# A nanobody CDR3 against the helical face of a DUF5618 protein

The site on this DUF5618 domain-containing protein posed a problem of mixed chemistry. Its helices placed leucines, isoleucines and a tyrosine among lysines and aspartates, so a binder had to cover greasy surface while accommodating charges of both signs.

The target sequence: MGDFQKHIELAKEKLKATITAYDNKQSTVVGDLGTKVVEQLVEADAARNNIHFGDHQNRHEYSNKNFPPEVNKAMRNIWFAYGDLGYDGINGKRAKIVIDNLKIVIEFFEKRFGEKIYENP

The starting nanobody: QLQLVESGGGLVQAGGSMRLSCAASGTISKYRMGWHRQAPGKQRELVARITGRSTYYDDSVKGRFTISRDNTKNTVYLQMNSLKVEDTAVYYCAAGNTLLKRLEVDDVDYWGQGTQVTVSS

A model of the two together, with the target as the first chain:
């Protein structure tokens, strides 16, 4: 299994877990796992070009250069819902923000990779 | 922004049939679509939901109501047969994020304005 496919499988796994956490009202878990879905998809894109990141700053810079503004905005919205502002956990509104922006990110990468990341029941 | 406009409501005798339509301003294949209803003095409740070919019906309407959609016309339908006085309500078209399994009131992204259905004895 190559690096690209490894990242895709991890993204799929984390996405399923994110949705399950949402259904179970586990808002802080939704935030945590949602950011990891994004990270795996960016790593998958970079792996197709033999690029590997050493830190978050390099990943952010890669994303700004390689993805449309709408997708980068969606990624930032997920991180803001998760970050220091996202730990109150009581308000499901932040979990919904993660889910809504994940749809934007997932649809972009499904089109870019030509591969399904989410199997809708 | 997706806009939803319901039509087809009106007055019908108990035992009769009626078809509601929901015209969308954009592509509906990307959404979980459904119908809610709200009787006077009651909370809005999910009646039927459709995502791709998967459907769900509330127990009170199962076997009598059929949800369907025409993606080429961006229209969702609710065929209502064997109508009862208890089905009297304002019926609302709803659209939501396909990453979520449900279409509860809090999960809905876009609502229509509603169409009145009145079932007389």
């Amino acid at each position: 299994m190559g690096d690209f496919q490894k990242h895709i499988e991890l993204a799929k796994e984390k996405l399923k877990a994110t949705i399950t956490a949402y259904d179970n009202k586990q808002s802080t878990v939704v935030g945590d796992l949602g950011t990891k879905v994004v990270e795996q998809l960016v790593e998958a894109d970079a792996a197709r070009n033999n690029i590997h990141f050493g830190d978050h700053q390099n990943r952010h810079e890669y994303s700004n250069k390689n993805f449309p503004p709408e997708v980068n905005k969606a990624m930032r919205n997920i991180w803001f819902a998760y970050g220091d502002l996202g730990y109150d956990g009581i308000n499901g509104k932040r979990a919904k923000i993660v889910i809504d922006n994940l749809k934007i990110v997932i649809e972009f990468f499904e089109k870019r990779f030509g591969e399904k990341i989410y199997e809708n029941p | 922004q997706l806009q939803l406009v319901e039509s087809g409501g009106g007055l019908v005798q108990a035992g009769g049939s009626m078809r509601l339509s929901c015209a969308a301003s954009g592509t509906i294949s990307k959404y979980r679509m459904g119908w809610h209803r709200q009787a006077p003095g009651k909370q809005r409740e999910l009646v039927a939901r459709i995502t791709g070919r998967s459907t769900y019906y509330d127990d009170s309407v199962k076997g009598r109501f059929t949800i369907s959609r025409d993606n080429t016309k961006n229209t969702v339908y609710l065929q209502m047969n064997s109508l009862k006085v208890e089905d009297t309500a304002v019926y609302y078209c709803a659209a939501g994020n396909t990453l979520l399994k449900r279409l509860e009131v809090d999960d809905v992204d876009y609502w229509g304005q509603g169409t009145q259905v009145t079932v007389s004895s």

Structures and binding changes alike came from computer predictions of each complex, and nothing was measured. Residues were numbered sequentially along each chain, without an antibody scheme. Each mutant carried one replacement in the parent, meaning the best nanobody up to that point.

## CDR3 around target Tyr22

With leucine 100 changed to valine, the nanobody outperformed the starting design in silico and became the parent. Leucine had rested against target Tyr22, Lys96 and Ile99, and the shorter valine kept all but the lysine. Nearby, binder Lys101 gained packing and a backbone hydrogen bond with target Asp23, while target Ile99 traded a contact with binder Leu99 for one with binder Asn97. The compact side chain may have let the loop settle more comfortably.

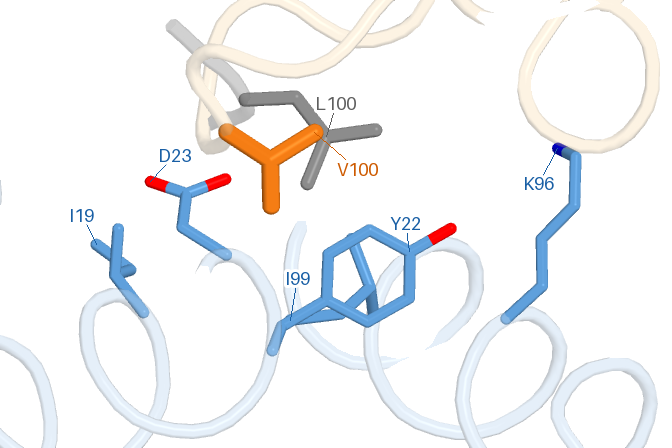
Leucine 100 (gray) to valine (orange), with target Tyr22, Asp23, Lys96 and Ile99 in blue. In every panel, a dashed line is a polar contact in that particular model; the text goes by what most predictions agree on, which may be fewer bonds.

Changing aspartate 107 to asparagine gave a mutant predicted to bind far more weakly. The aspartate had touched target Tyr22 and hydrogen-bonded to it, whereas the mutant could not be placed reliably on the target. As the two side chains are nearly the same size, the likely difference was the carboxylate, a stronger acceptor for a tyrosine hydroxyl.

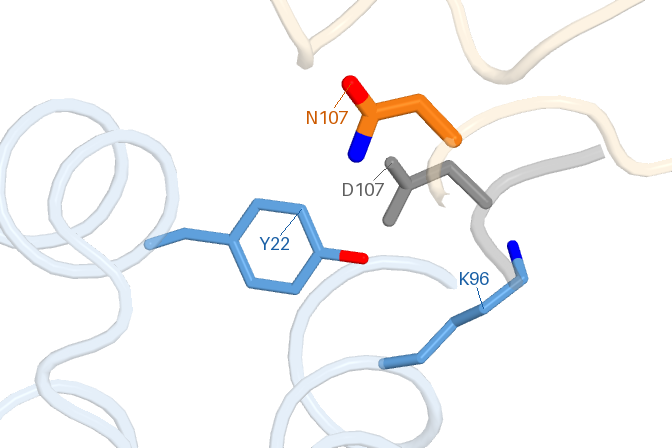
Aspartate 107 to asparagine, beside target Tyr22 and Lys96.

## CDR3 along the helix bearing target Ile99

The asparagine 97 to tryptophan mutant underperformed badly in silico. Asparagine had made hydrogen bonds to target Asp100 and the backbone of target Ile99, while lying against target Ile99 and Lys103. No dependable complex emerged with tryptophan, whose ring was probably too bulky and could not reproduce the amide's bonding.

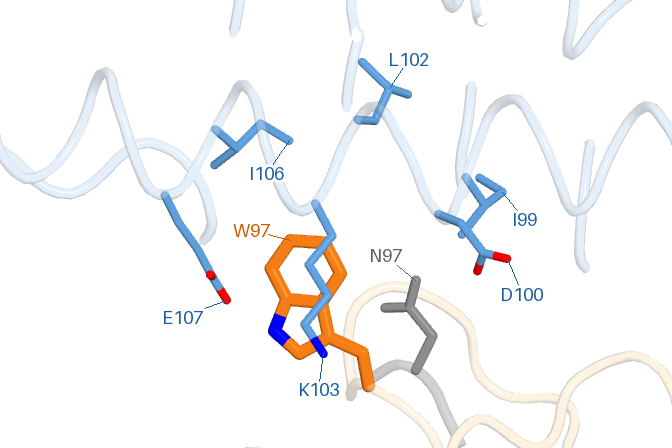
Asparagine 97 to tryptophan, with target Ile99, Asp100, Lys103 and Ile106.

Asparagine 97 to serine also weakened predicted binding sharply, leaving the docking uncertain. Serine is polar and small, so excess bulk could not explain both results. Its hydroxyl presumably fell short of the partners that the amide had bridged.

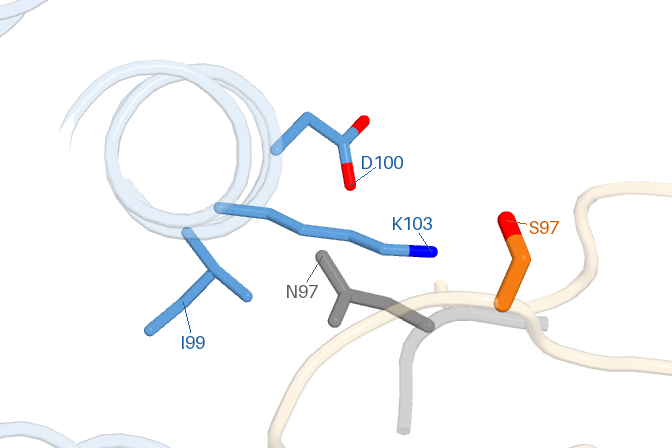
Asparagine 97 to serine, facing target Ile99, Asp100 and Lys103.

When leucine 99 was changed to isoleucine, the mutant fell far behind the parent in silico. Leucine had contacted target Leu102, Lys103 and Tyr118, with a backbone hydrogen bond to that tyrosine. Its isomer yielded no trustworthy binding geometry. Hydrophobicity hardly differed, which suggested that branching next to the backbone spoiled the fit.

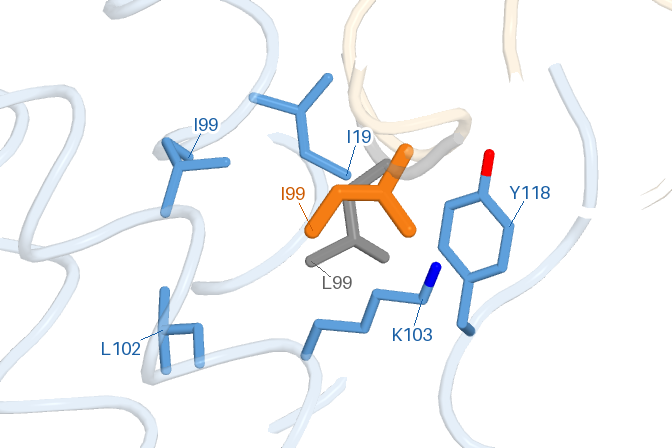
Leucine 99 to isoleucine, among target Leu102, Lys103 and Tyr118.

Valine 100 to glycine produced much weaker predicted binding. It removed the side chain that had covered target Tyr22 and Ile99, and the nanobody no longer had a well-defined placement. Lost packing and a floppier loop could both have contributed.

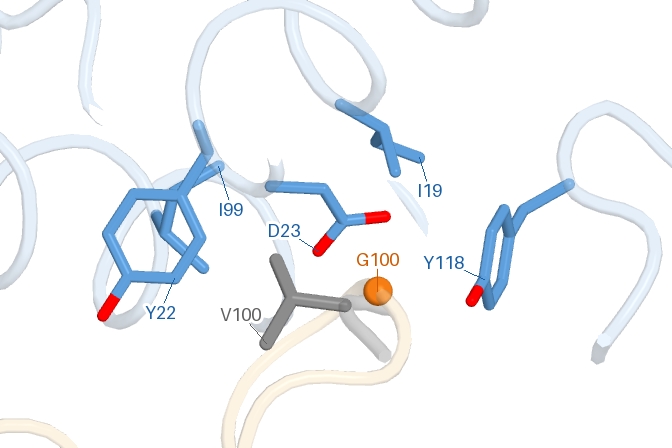
Valine 100 to glycine, near target Tyr22 and Ile99.

## The target's Lys96–Asp100 pair and the neighboring nonpolar patch

The aspartate 109 to asparagine mutant was predicted to bind more tightly and took over as parent. Aspartate had formed a salt bridge with target Lys96, but it also sat near the negative charge of target Asp100. The neutral amide hydrogen-bonded to the lysine without that repulsion. This relief apparently outweighed losing the salt bridge, the contacts of binder Lys101 with target Asp23, and the packing of binder Asn97 against target Ile99.

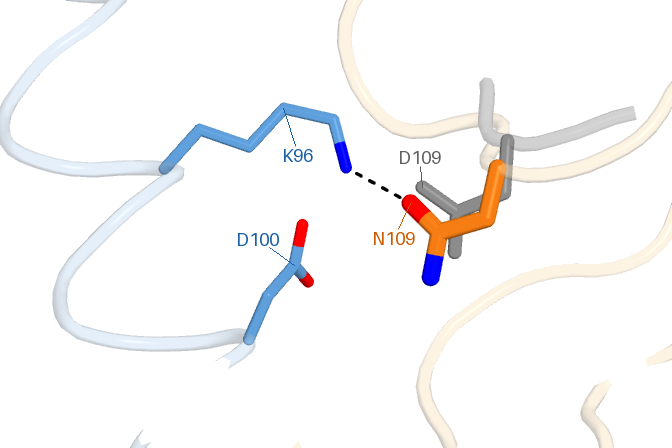
Aspartate 109 to asparagine, opposite target Lys96 and Asp100.

Leucine 99 to aspartate underperformed by a wide margin in silico. In this parent, leucine lay among target Ile19, Ile99, Leu102, Lys103 and Tyr118, but with aspartate no reliable complex was found. Stripping water from a carboxylate in such largely nonpolar surroundings was probably too costly, even with a lysine nearby.

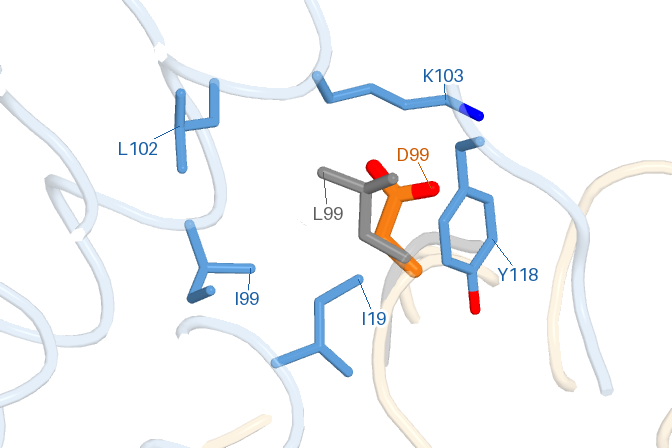
Leucine 99 to aspartate, with target Ile19, Ile99, Leu102, Lys103 and Tyr118.

Predicted binding dropped steeply on changing valine 100 to methionine. Methionine kept the contacts with target Tyr22 and Ile99 and reached target Lys96, as leucine once had. However, the nanobody shifted, breaking the hydrogen bonds from the binder Leu99 backbone to target Tyr118 and from binder Asn109 to target Lys96. Taken with leucine and glycine, this pointed to a spot suited to a short hydrophobic side chain.

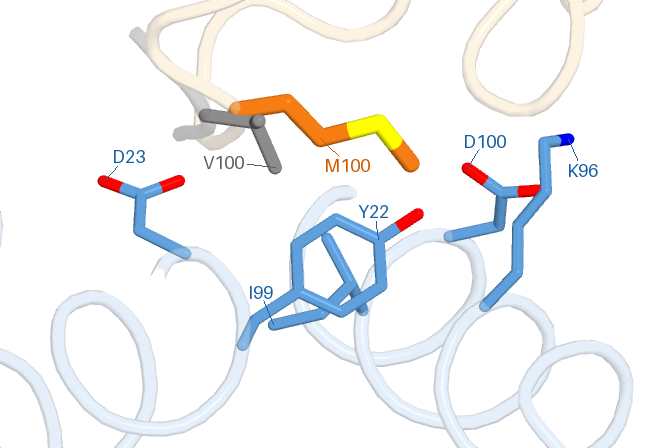
Valine 100 to methionine, against target Tyr22, Lys96 and Ile99.

The asparagine 109 to tyrosine mutant was expected to bind far more weakly. It exchanged the hydrogen bond to target Lys96 for packing and a hydrogen bond with target Asp100. Binder Lys101 also regained its backbone bond to target Asp23, and binder Arg102 met target Lys25. These additions did not explain the decline, though losing the lysine bond or accommodating the ring might have.

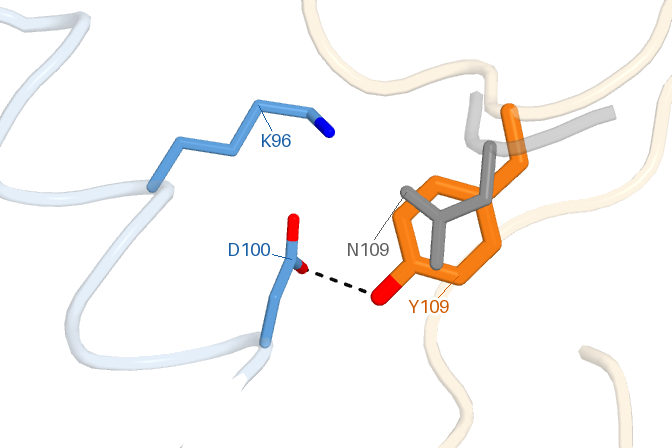
Asparagine 109 to tyrosine, beside target Lys96 and Asp100.

Leucine 99 to tryptophan outperformed the parent in silico, and the replacement was carried forward. The indole retained all of leucine's packing partners and extended to target Leu15 and Ile106. Binder Lys101 engaged target Asp23 again, and binder Arg102 leaned on target Lys25. In exchange, the backbone bond to target Tyr118 disappeared, as did the packing of binder Asn97 against target Lys103. Fuller coverage of the nonpolar patch plausibly drove the gain, achieved without isoleucine's early branch or aspartate's charge.

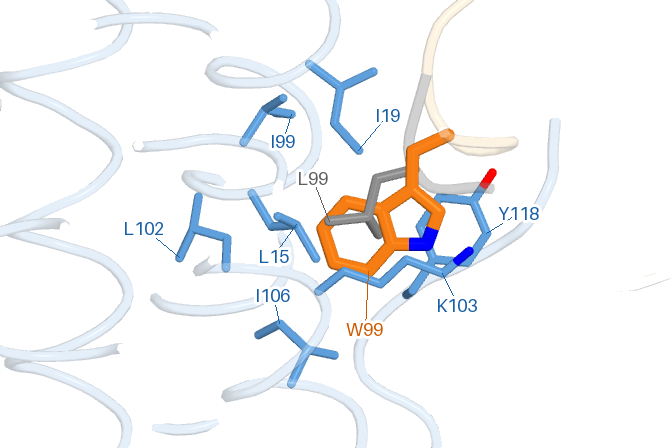
Leucine 99 to tryptophan, among target Leu15, Ile19, Leu102, Ile106 and Tyr118.

## The polar margins of the CDR3 footprint

Valine 108 to threonine left predicted binding essentially unchanged, so the parent kept valine. Both side chains only grazed target Lys96, and exchanging a methyl for a hydroxyl seemed to matter little so far out.

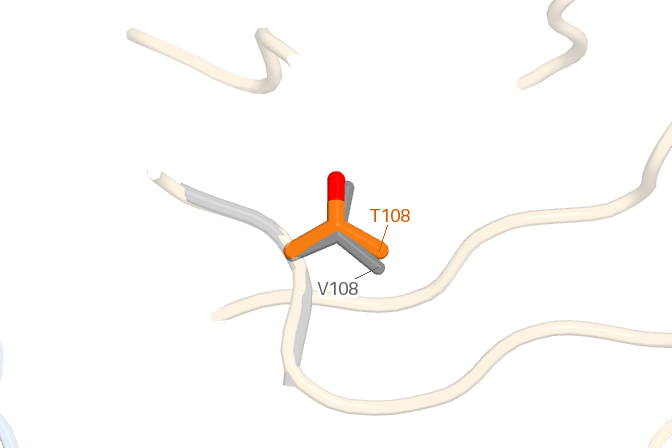
Valine 108 to threonine, with no target residue near enough to be drawn.

Asparagine 109 to tyrosine, now made in the Trp99 parent, again underperformed heavily in silico. The ring touched target Lys96 and Asp100, but its hydrogen bond went to the aspartate instead of the lysine. Binder Arg102 gained packing on target Tyr22 and a bond to its backbone. Meanwhile, binder Asn97 lost its hydrogen bond to target Asp100, and binder Lys30 and Thr98 lost theirs to target Lys103. In both backgrounds, tyrosine appeared a poor substitute for a small amide bonded to target Lys96.

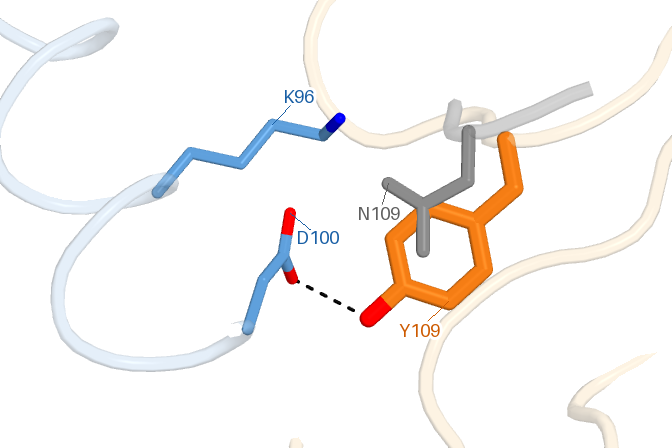
Asparagine 109 to tyrosine, with target Lys96 and Asp100.

The arginine 102 to serine mutant was predicted to bind more weakly. Arginine had lain against target Asp23 and Lys25, despite sharing the lysine's charge, and serine made no lasting contact. Removing that repulsion and gaining a backbone hydrogen bond from binder Asp107 to target Lys96 apparently did not repay the lost packing.

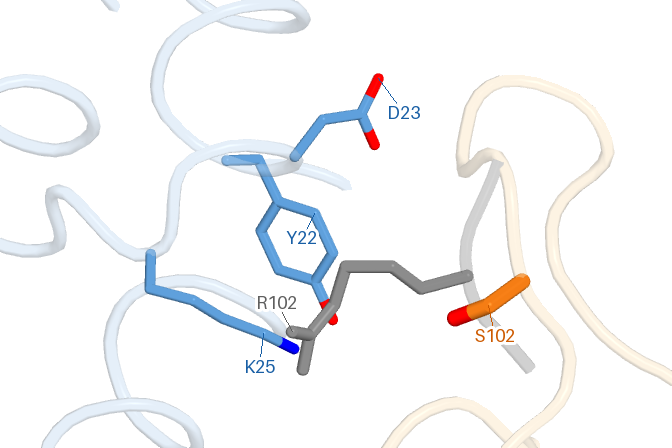
Arginine 102 to serine, near target Tyr22, Asp23 and Lys25.

Changing asparagine 97 to glycine caused a large loss of computed affinity. The amide that had bonded to target Asp100 was gone, and no convincing docked arrangement remained. Alongside serine and tryptophan, this argued that both the reach and the hydrogen bonding of asparagine mattered.

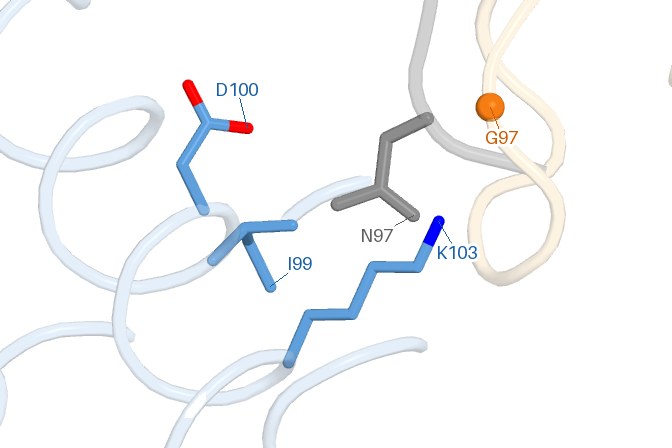
Asparagine 97 to glycine, facing target Ile99, Asp100 and Lys103.

## CDR2 and the rim near target Lys25

With threonine 51 changed to asparagine in CDR2, the mutant outperformed the parent in silico and replaced it. Neither residue touched the target consistently, and the only contact change was a lost hydrogen bond between binder Thr98 and target Lys103. The contacts did not explain this gain.

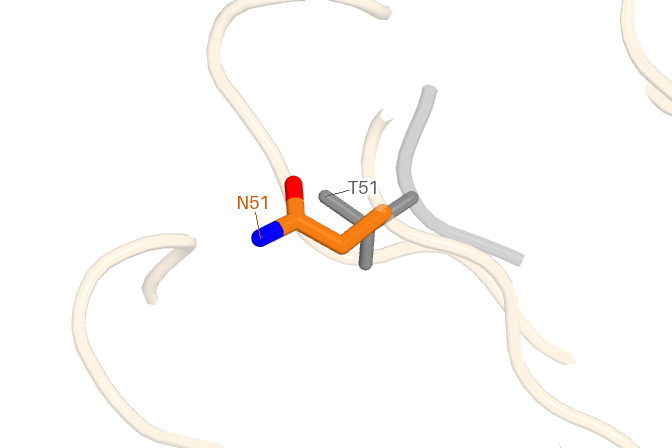
Threonine 51 to asparagine, with no target residue close enough to show.

Arginine 102 to tryptophan was predicted to bind much more weakly. In this parent, arginine spanned target Tyr22, Asp23 and Lys25. Tryptophan touched only the aspartate, hydrogen-bonding to its backbone, while binder Thr98 recovered its bond to target Lys103. As with serine, coverage of the rim shrank, suggesting that a long, flexible side chain suited it better, perhaps helped by attraction to target Asp23.

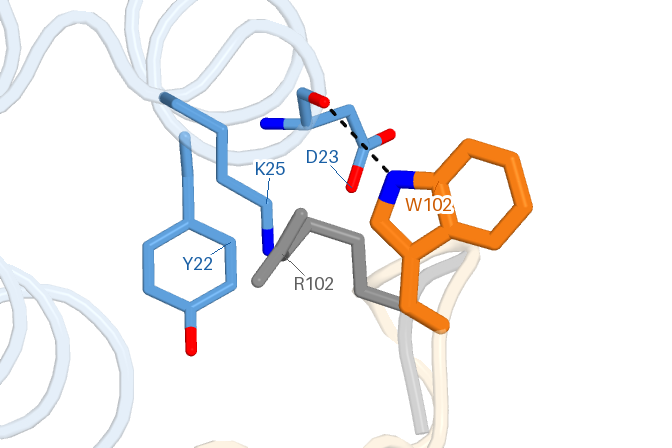
Arginine 102 to tryptophan, beside target Tyr22, Asp23 and Lys25.

## The whole interface

The best design combined threonine 51 to asparagine, leucine 99 to tryptophan, leucine 100 to valine and aspartate 109 to asparagine. It far outperformed the starting nanobody in silico, with a confidently modelled interface carried by CDR3.

Its sequence: QLQLVESGGGLVQAGGSMRLSCAASGTISKYRMGWHRQAPGKQRELVARINGRSTYYDDSVKGRFTISRDNTKNTVYLQMNSLKVEDTAVYYCAAGNTWVKRLEVDDVNYWGQGTQVTVSS

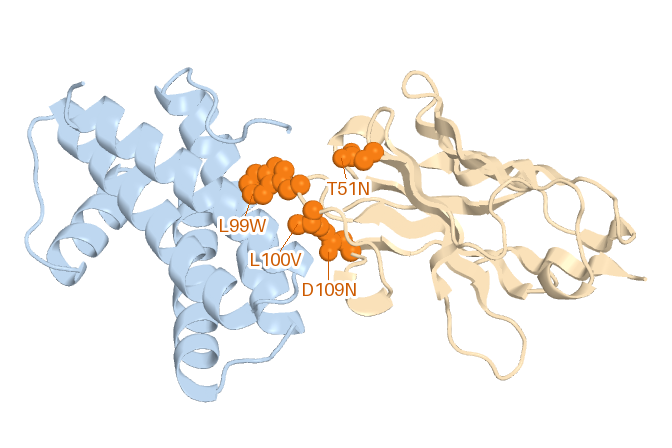
The final complex, with the target pale blue, the nanobody pale orange and the side chains that differ from the start as orange spheres.

The predictions favored a hydrophobic pair of unequal size: a large aromatic at binder position 99, reaching target Leu15 and Ile106, and a compact valine at binder position 100, against target Tyr22 and Ile99. Around that pair, they favored binder Asn97 bonded to target Asp100 and the Ile99 backbone, a carboxylate at binder position 107 for target Tyr22, and a small neutral amide at binder position 109 for target Lys96. Binder Arg102 was preferred along the rim, and binder Asn51 helped for no evident reason.

On the nanobody, the predictions argued against isoleucine or a negative charge at 99, glycine or longer chains at 100, and tyrosine or an acid at 109. They also disfavored neutralizing Asp107 and exchanging Asn97 or Arg102 for either a small residue or a bulky ring.